# Redesigning a minibinder against an archaeal pseudouridine synthase, mutation by mutation

Target, a pseudouridine synthase from Archaea (possibly one domain of it): MSGEFPMRMQRYLARSGLGSRRKCEELIDDGRVTLNGKVVSEKGVLVNQGDIVMADGRKVSPIPFRYFILNKPEGIISVNDDSRGRTWVVDLIPDGRKLGLFPAGRLDLDTTGLMLITNDGRLANRIMHPRYGIRKEYRALVKGTWTPDTLRSRLKGKVVLENGEVVDGIEVVSAFPESGDTRTVITIHEGRKHVVKRLFTAIGTRVLELERTAIGSLRAPDLEKGQWKEMDRTGIERALLS

Starting binder, a 64-residue minibinder: DYDEFLASLTYEELVDLANELFIAFVDAYYEAGMTDDEVEDEVEDDWNDFQHDLFGDWYDLIDQ

Predicted starting complex, target first:
Amino acid sequence: MSGEFPMRMQRYLARSGLGSRRKCEELIDDGRVTLNGKVVSEKGVLVNQGDIVMADGRKVSPIPFRYFILNKPEGIISVNDDSRGRTWVVDLIPDGRKLGLFPAGRLDLDTTGLMLITNDGRLANRIMHPRYGIRKEYRALVKGTWTPDTLRSRLKGKVVLENGEVVDGIEVVSAFPESGDTRTVITIHEGRKHVVKRLFTAIGTRVLELERTAIGSLRAPDLEKGQWKEMDRTGIERALLS
Amino acid sequence: DYDEFLASLTYEELVDLANELFIAFVDAYYEAGMTDDEVEDEVEDDWNDFQHDLFGDWYDLIDQ
């Protein structure tokens, strides 16, 4: 963190919750920003530690890294469907856009469960990039009668998806009958689009319900759909590494 | 045009794009021969700025 200064003014403003660097350049161009009492009129001005930056007459400073876990409900979609849809996942968190929050990774529209929302890109990288091997746990309702042994047999080794893609390293934790279908828990370290649904399709069934229940050791059993809680970095890192 | 492309994305497509580009950035750094520590240092600065810009621009375009 000590290596963040000197910082370009547009970056400083963006990290202070004033929007993208592009939007912050507009603030500069409009003469709405001062550095130590002097109006900033040029792009590329550097901010040093201890400088006082004002925007629209208010002192601004970079927002600390924040970390939220969310139980994502179904149907969180874009508002560009005439504002009738649910808010985006970041909007479930108060001031989420102002805090510069973004989702760490992806969860399909009709998939529910655990999601990390943060403004910390390094932590997001640890979750999203396959090279780090963070396993994700899913609870799925799948069509038909399956036992743990039959699922393990079909999912053992490499599974070839419909488009020739290969998925490996799938573990079946449990499987129980549910009303003529099967409730199963699996782990994988895949994050590709629809991969869990495509996986079950490839072995001859289909997913009826899908919930992500863990990212590494991170869980949120007490969060109801749509609820979130804030965590500190140490708590998140400990859960991801263990 | 960047604005037209970005405004054409749904939120889900935006998240997918960000994830794909992030993985590609990291892979490119490793292909250039960087160590794990070097990638973590470069990725923190580049990714944070890029992701903030991408989502921030999209939010601004959709709010108009």
């Amino acid at each position: 963190m000590s290596g963040e200064f000197p910082m370009r003014m547009q970056r400083y403003l963006a990290r202070s919750g004033l929007g993208s660097r592009r939007k912050c350049e507009e603030l500069i161009d409009d003469g709405r920003v001062t550095l130590n009492g002097k109006v900033v009129s040029e792009k590329g001005v550097l901010v040093n530690q201890g400088d006082i930056v004002m925007a629209d007459g208010r002192k601004v400073s970079p927002i600390p890294f924040r970390y939220f876990i969310l139980n994502k409900p179904e149907g969180i979609i874009s508002v560009n469907d005439d504002s009738r849809g649910r808010t985006w996942v970041v909007d479930l968190i108060p001031d989420g856009r102002k805090l510069g929050l973004f989702p760490a990774g992806r969860l399909d529209l009709d998939t529910t469960g655990l999601m990390l929302i943060t403004n910390d890109g390094r932590l997001a990288n640890r979750i999203m990039h396959p090279r780090y091997g963070i396993r994700k746990e899913y609870r799925a309702l799948v069509k038909g009668t399956w036992t743990p042994d039959t699922l393990r047999s079909r999912l053992k080794g490499k599974v070839v998806l419909e488009n020739g893609e290969v998925v490996d390293g799938i573990e079946v934790v449990s499987a129980f009958p549910e009303s003529g279908d099967t409730r199963t828990v699996i782990t994988i370290h895949e994050g590709r689009k629809h991969v869990v649904k495509r996986l079950f399709t490839a072995i001859g069934t289909r997913v009826l319900e899908l919930e992500r229940t863990a990212i590494g050791s991170l869980r949120a059993p007490d969060l109801e759909k749509g609820q979130w809680k804030e965590m500190d970095r140490t708590g998140i890192e400990r859960a991801l590494l263990s | 045009d960047y604005d037209e492309f970005l405004a054409s994305l749904t939120y889900e497509e935006l998240v997918d794009l960000a994830n794909e580009l992030f993985i590609a950035f990291v892979d490119a750094y490793y292909e250039a021969g960087m160590t794990d520590d070097e990638v973590e240092d470069e990725v923190e600065d580049d990714w944070n700025d890029f992701q903030h810009d991408l989502f921030g621009d999209w939010y601004d375009l959709i709010d108009q």

Pseudouridine synthases convert uridine in RNA to pseudouridine. The binder's site on this one is rich in positive charge: target R11, R15, R21, R22, R97, R106, R122, R131 and K193 all lie in or near it. Between them are greasier surfaces, notably W88, V89 and V90, the loop around F102 and P103, and the stretch from N125 to P130.

The binder meets this site mostly with helices 2 and 3. On helix 2, Y11, V15, F22, I23, V26 and Y30 pack against the target, while D16 forms salt bridges with R106 and K193. Helix 3 brings a run of acids towards the arginines, plus W58 and Y59 near W88. Helix 1 adds a salt bridge from D3 to R22.

All structures and affinities here are computed, and none has been measured. Each candidate is compared with the best design so far, and its mutations are kept only if it takes over that place.

## Y30Q

The first candidate carries Y30Q, and predicted affinity decreases sharply. The starting design stays the best so far. Y30 sits on helix 2, where it packs on target R131 and hydrogen-bonds to it. With glutamine, the model no longer settles on a reliable placement, so no new contacts can be read. A likely reason is the loss of the aromatic ring: glutamine is polar too, but offers no comparable flat surface to lie against an arginine.

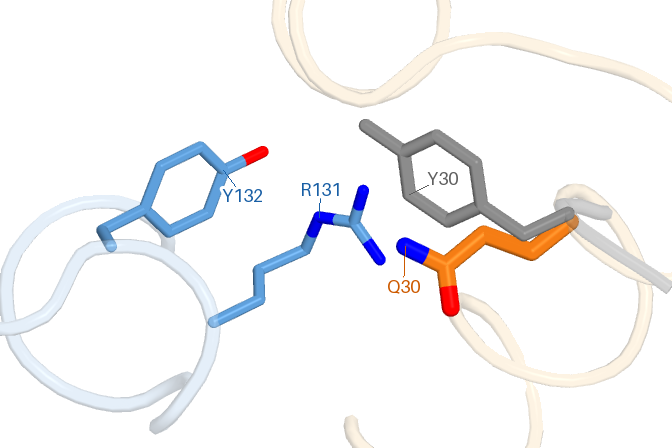
Y30Q laid onto the earlier design's pose, near target R131 and Y132; the old side chain is gray, the new one orange and the target's residues blue. Here and below, any dashes link polar atoms that lie close in one sampled model; some don't hold up in repeat predictions, and the text doesn't count them.

## Y59Q

Y59Q, on helix 3, also costs predicted affinity, though less dramatically, and it is not kept. The tyrosine packs on target W88, V90 and R97, a mostly hydrophobic pocket with an arginine at its side. The glutamine variant has no trustworthy modelled placement. The inference is that a polar, non-aromatic side chain is a poor substitute beside a tryptophan and a valine.

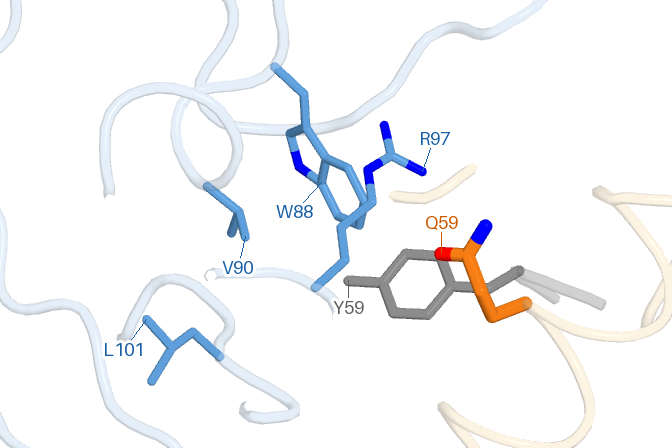
Y59Q near target W88, V90, R97 and L101.

## H52F

For H52F, predicted affinity is about level with the starting design, which remains the best so far. On helix 3, H52 packs on target G100, and phenylalanine does the same. Elsewhere the changes go both ways: Y30 moves its hydrogen bond from R131 to Y132, E40 and V43 gain packing on R122 and G121, while V15 loses R106 and D57 loses its hydrogen bond to S20. A glycine offers little for a larger ring to grip, which may be why the swap is neutral.

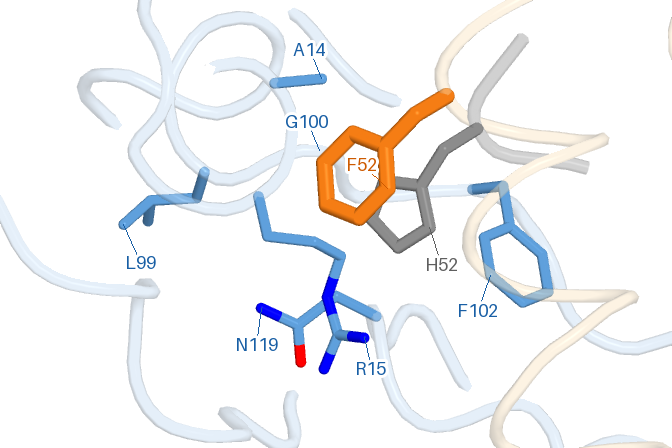
H52F near target A14, R15, L99, G100, F102 and N119.

## G56N

With G56N, predicted affinity increases, and the mutation is carried forward. G56 lies on helix 3 and has only marginal contact with target S20. Asparagine packs on both G19 and S20. Some contacts disappear elsewhere, including E12's hydrogen bond to the backbone of L109 and the packing of Y59 on W88. The gain probably comes from putting a small polar side chain where there was none, beside a polar loop.

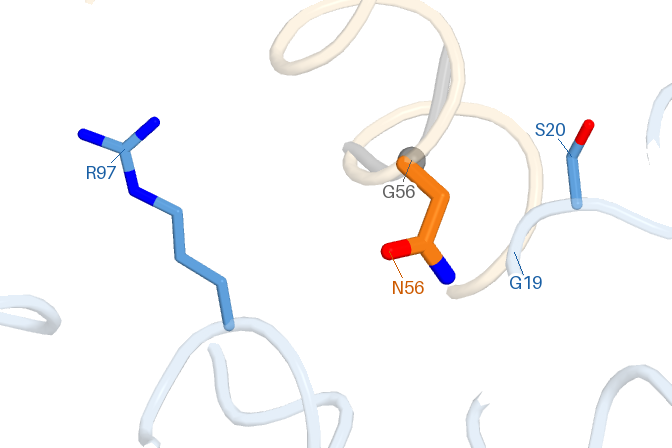
G56N near target G19, S20 and R97.

## Y30F

Now on the G56N background, Y30F leaves predicted affinity essentially unchanged, so the tyrosine stays. Phenylalanine keeps the packing on target R131. D36 and E40 also pick up salt bridges, to R131 and R126. Set beside Y30Q, this suggests that the ring is what matters at position 30 and the hydroxyl is dispensable.

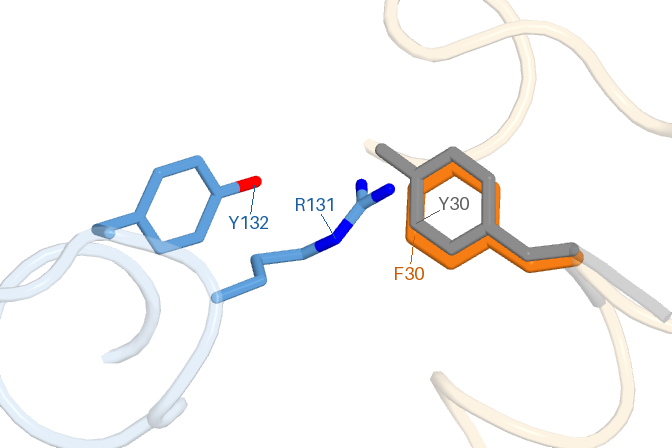
Y30F near target R131 and Y132.

## V15M

V15M lowers predicted affinity and is dropped. V15 is on helix 2, packing on target P103, and methionine packs on the same proline. E44 and H52 even gain contacts, with R122 and A14. The contacts therefore don't explain the loss. Methionine is longer and more flexible than valine, so a poorer fit is possible, but that is only a guess.

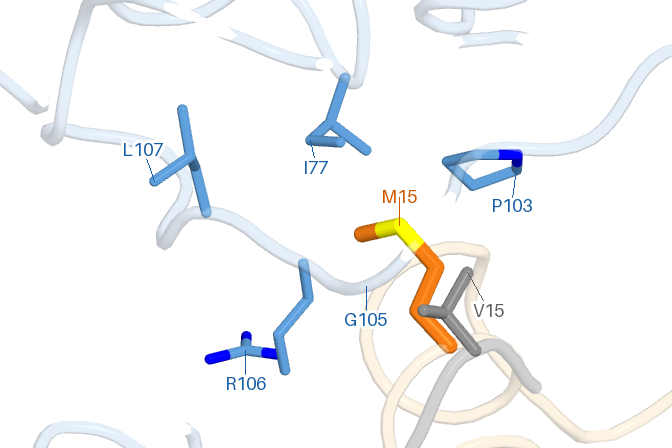
V15M near target I77, P103, G105, R106 and L107.

## D57A

Predicted affinity decreases with D57A, and the best design so far keeps its aspartate. In that design D57, on helix 3, hydrogen-bonds to target S20 and forms a salt bridge with R22. Alanine can do neither, and has only slight contact with S20. D60 gains a hydrogen bond to S20 but gives up its salt bridge with K23, while D36 gains one with R131. Losing a negative charge beside an arginine is the simplest explanation.

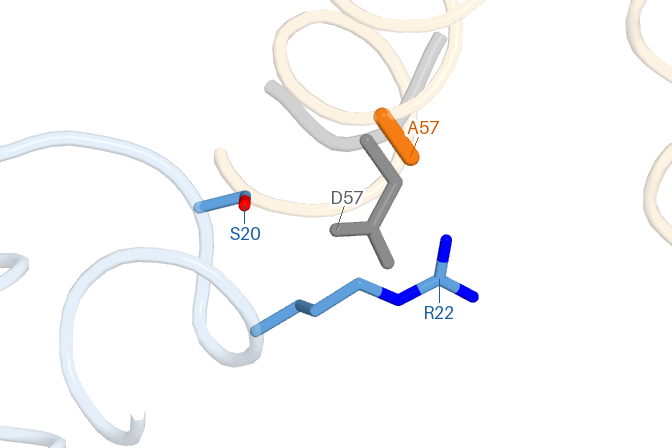
D57A near target S20 and R22.

## Y11R

Y11R is another step down in predicted affinity and is not adopted. Y11, on helix 2, packs on target W88, V89 and P103. The arginine variant yields no dependable placement. Swapping an aromatic ring for a charged chain probably suits this hydrophobic patch badly, and the target already has plenty of positive charge.

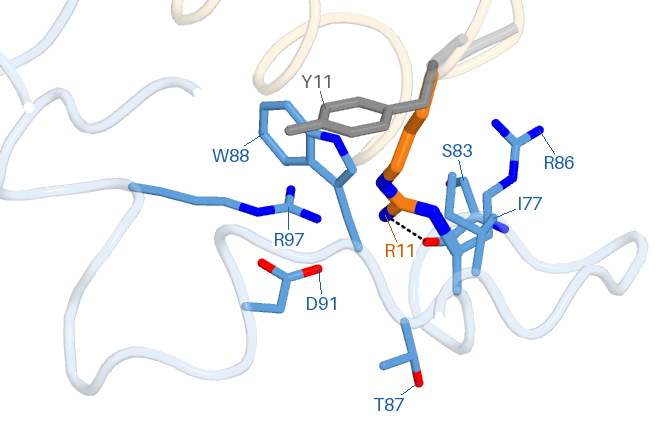
Y11R near target I77, S83, R86, T87, W88, D91 and R97.

## Y11E/E40F/W58Y

This candidate combines Y11E, E40F and W58Y, and its predicted affinity falls steeply; none of the three is kept. Y11 packs on target W88, V89 and P103, E40 on R122, and W58 on W88. The model gives no reliable placement for any of the replacements. A charged residue at position 11 is again a plausible problem, this time a negative one, but the three changes came together and their shares can't be separated.

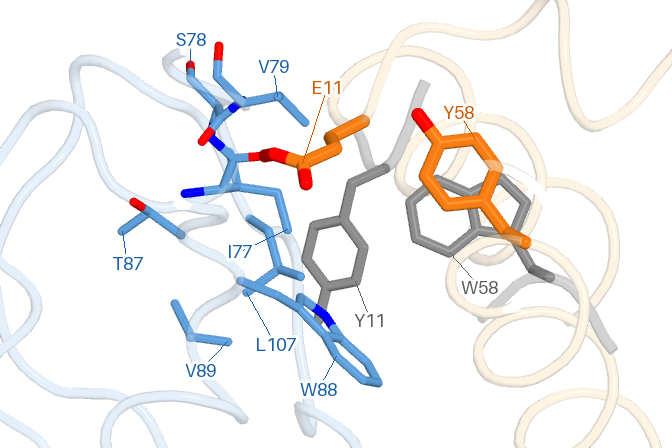
Y11E and W58Y near target I77, S78, V79, T87, W88, V89 and L107.

## V39I

V39I makes no real difference to predicted affinity, and valine is retained. Position 39 is on helix 3, but neither valine nor isoleucine makes a steady contact with the target. The one shift is Y59 packing on W88 again. A small change between two greasy side chains away from the interface would be expected to matter little.

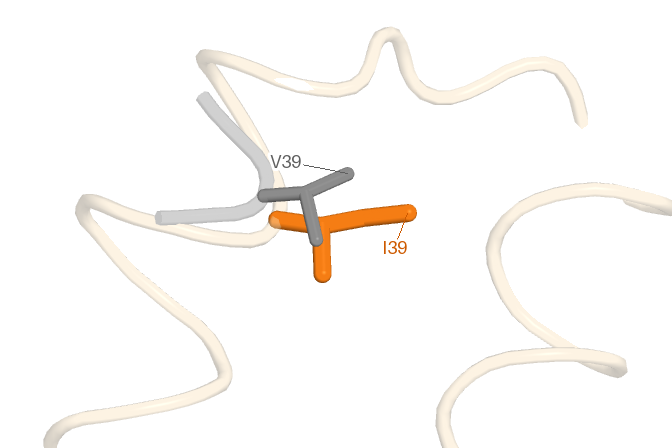
V39I, with no target residue close enough to be drawn.

## D3E/D16E/Q51R

D3E, D16E and Q51R are made together, and predicted affinity drops a long way, so the best design so far is unchanged. D3 forms a salt bridge with target R22, D16 bridges R106 and K193, and Q51 packs on F102. No new contact can be read with confidence. Two of the mutations keep their negative charge and only lengthen the side chain, whereas Q51R adds positive charge to a site full of it. That is a reasonable suspect, not an isolated cause.

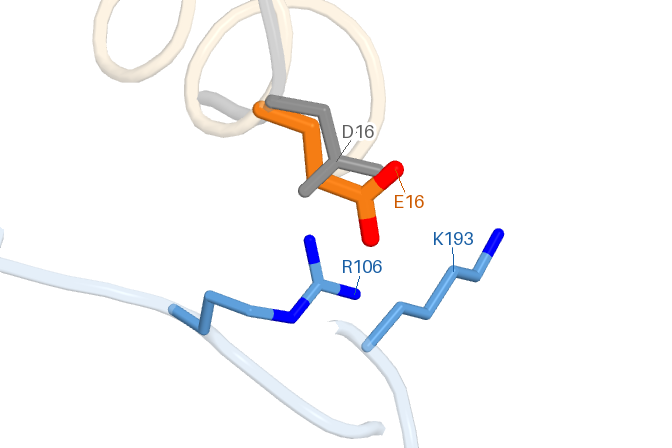
D16E laid onto the earlier design's pose, near target R106 and K193.

## D16E/D27E/E40K

Here D16E returns, joined by D27E and E40K. Predicted affinity again decreases heavily, and nothing is carried forward. In the best design so far, D16 holds R106 and K193, D27 hydrogen-bonds to target H129, and E40 packs on R122. The variant's placements are all uncertain. E40K puts a positive charge next to an arginine, which likely hurts, though D16E and D27E may contribute as well.

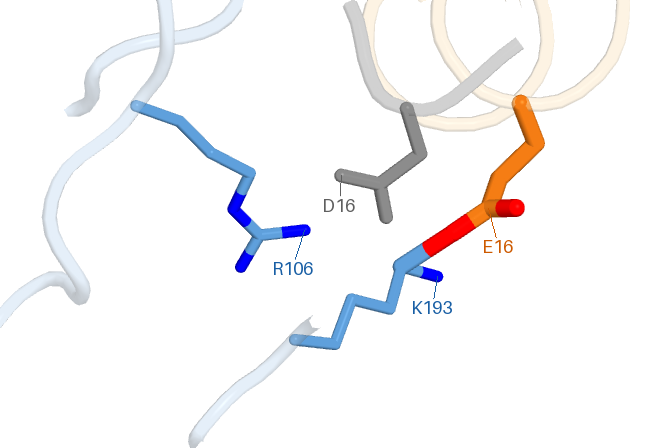
D16E near target R106 and K193.

## Y59F

Y59F holds predicted affinity about where it was, and the tyrosine stays in place. Phenylalanine packs on target V90 and R97 as the tyrosine does, and on W88 too. Since glutamine lowers predicted affinity here and phenylalanine does not, the aromatic ring seems to carry this position, with little riding on the hydroxyl.

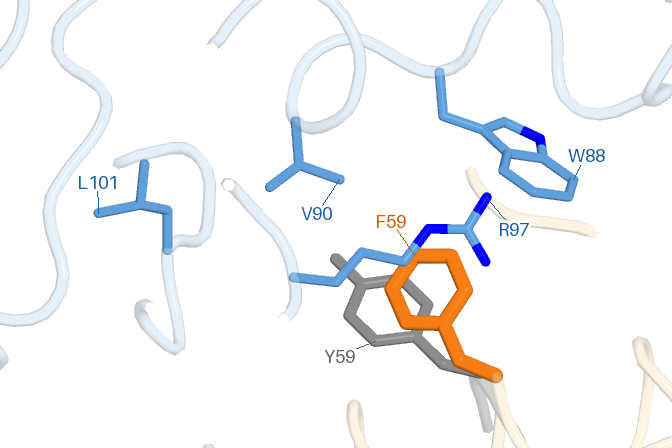
Y59F near target W88, V90, R97 and L101.

## D16N/F22L/D60E

The triple mutation D16N, F22L and D60E raises predicted affinity by a wide margin, and all three are carried forward. N16 gives up the salt bridges with target R106 and K193, but hydrogen-bonds to R106 and packs on it. L22 keeps the packing on N125 and M128, and E60 keeps the salt bridge with K23. Nearby, E44 gains packing on F65 and R122, while H52 loses G100. These contacts don't account for so large a gain, nor do they show which mutation drives it.

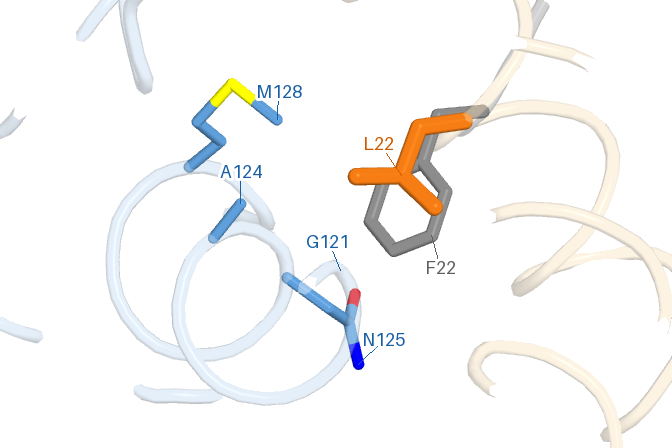
F22L near target G121, A124, N125 and M128.

## Q51M/H52V/N56S

Q51M, H52V and N56S together give a predicted affinity much like that of the best design so far, which stands. M51 still packs on target F102, and S56 still packs on G19 and S20. V52 packs on M1 and A14, where H52 has only slight contact with G100. E44 exchanges a salt bridge with R15 for one with R122. With the main contacts preserved, a neutral result is unsurprising, although opposing effects could be hidden in the combination.

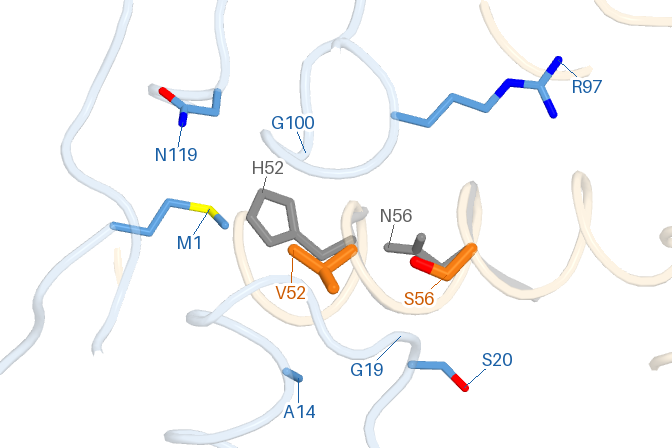
H52V and N56S near target M1, A14, G19, S20, R97, G100 and N119.

## L22W/V26Y/D57E

Predicted affinity plunges when L22W, V26Y and D57E are combined, and all three are rejected. L22 packs on target N125 and M128, V26 on H129, and D57 reaches S20 and R22. None of the new side chains has a dependable placement. Two of them are much bulkier than what they replace, so crowding on helix 2 is a fair inference, but D57E can't be excluded as a cause.

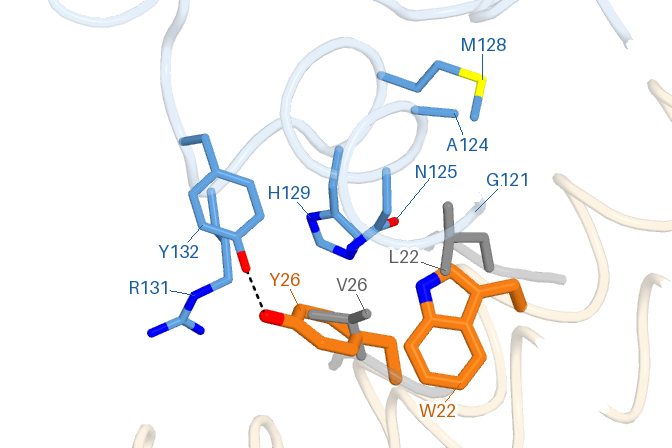
V26Y and L22W near target G121, A124, N125, M128, H129, R131 and Y132.

## I23L

I23L increases predicted affinity and joins the best design so far. On helix 2, I23 packs on target H129 and P130; leucine keeps H129 and trades the proline for M128. N19 gains a hydrogen bond to the backbone of P103 and E40 a salt bridge with R122, while D3 loses its salt bridge with R22. The two side chains are equally greasy and differ only in shape, so a better fit beside M128 is the likeliest reading.

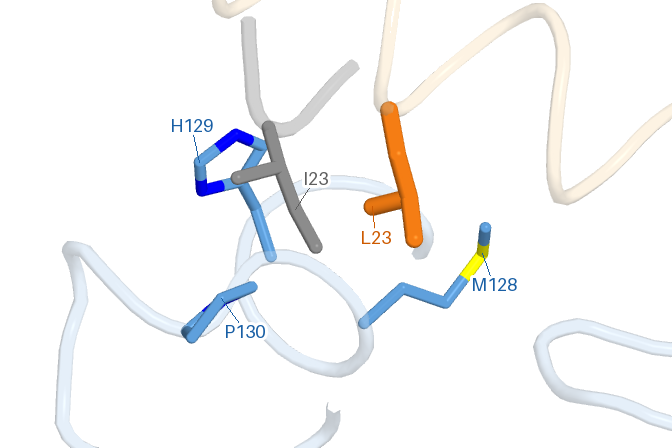
I23L near target M128, H129 and P130.

## Y30Q, on the newer background

Y30Q is tried once more, now on the improved design, and predicted affinity decreases sharply again. Tyrosine stays. Y30 packs on target R131 and hydrogen-bonds to Y132; Q30 has only faint contact with H129 and R131. E40 and D41 also lose salt bridges, to R122 and R11. The loss of the ring remains the simplest explanation, and it fits the neutral result of Y30F.

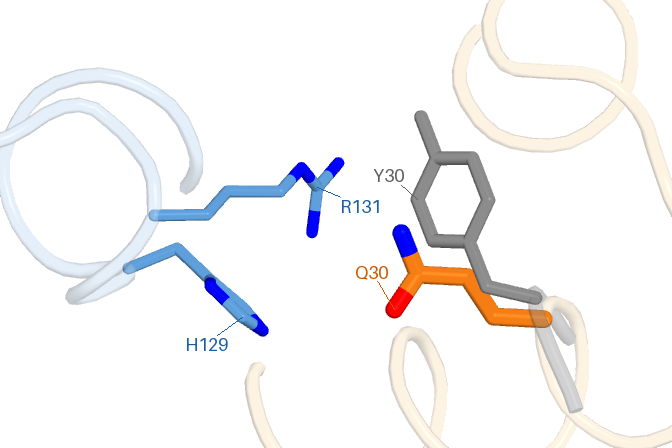
Y30Q near target H129 and R131, with the old binder laid onto the new pose.

## The final design

The overall best is the I23L candidate, which differs from the start by D16N, F22L, I23L, G56N and D60E: DYDEFLASLTYEELVNLANELLLAFVDAYYEAGMTDDEVEDEVEDDWNDFQHDLFNDWYELIDQ

Its predicted affinity is far higher than the starting design's, and its interface is modelled with confidence. N56 and E60 make no notable contact in this final model, so their contribution is unclear; H52 and D53 now reach S20 instead.

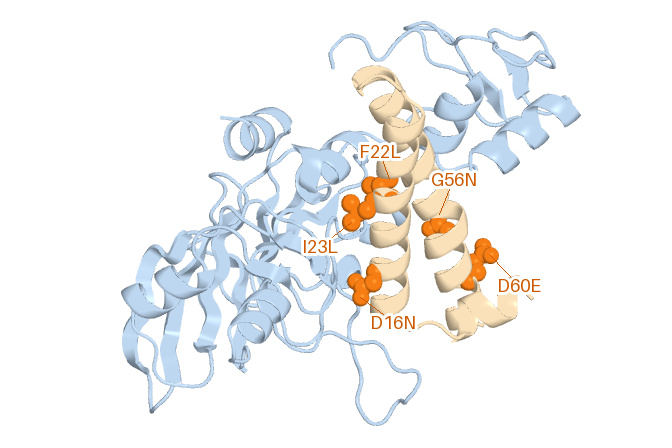
The whole final complex, with the target pale blue, the binder pale orange and the side chains that differ from the start as orange spheres.

## What this target wants from a binder

The predictions favor aromatic rings at three binder positions. Y30 lies against target R131, and Y59 sits by V90 and R97; both tolerate phenylalanine but not glutamine. Y11 covers W88 and its neighbors, where arginine lowers predicted affinity and glutamate appears in a combination that fails badly.

Along helix 2, positions 22 and 23 favor medium-sized greasy side chains facing N125, M128 and H129. Leucine at 23 is supported on its own; leucine at 22 arrived with other mutations. Tryptophan at 22 and tyrosine at 26 occur only in a failed combination, so extra bulk there is a risk, not a proven fault. V15 is best left as valine.

At position 16, asparagine is part of the largest gain and glutamate part of two heavy losses, which hints that a short side chain suits R106, though no candidate tests either alone. D57 is worth keeping: alanine costs predicted affinity, and glutamate does no better in its combination.

The acids on helix 3, such as D41, E44, D45 and D49, face R11, R15, R21 and R122 in the final model. They match the site's charge, but were not mutated here, so their importance is inferred. Adding positive charge looks unwise, as the candidates with Y11R, Q51R and E40K all lose predicted affinity, the last two in combinations. Positions 39 and 52 appear forgiving, and 56 favors a small polar side chain over glycine.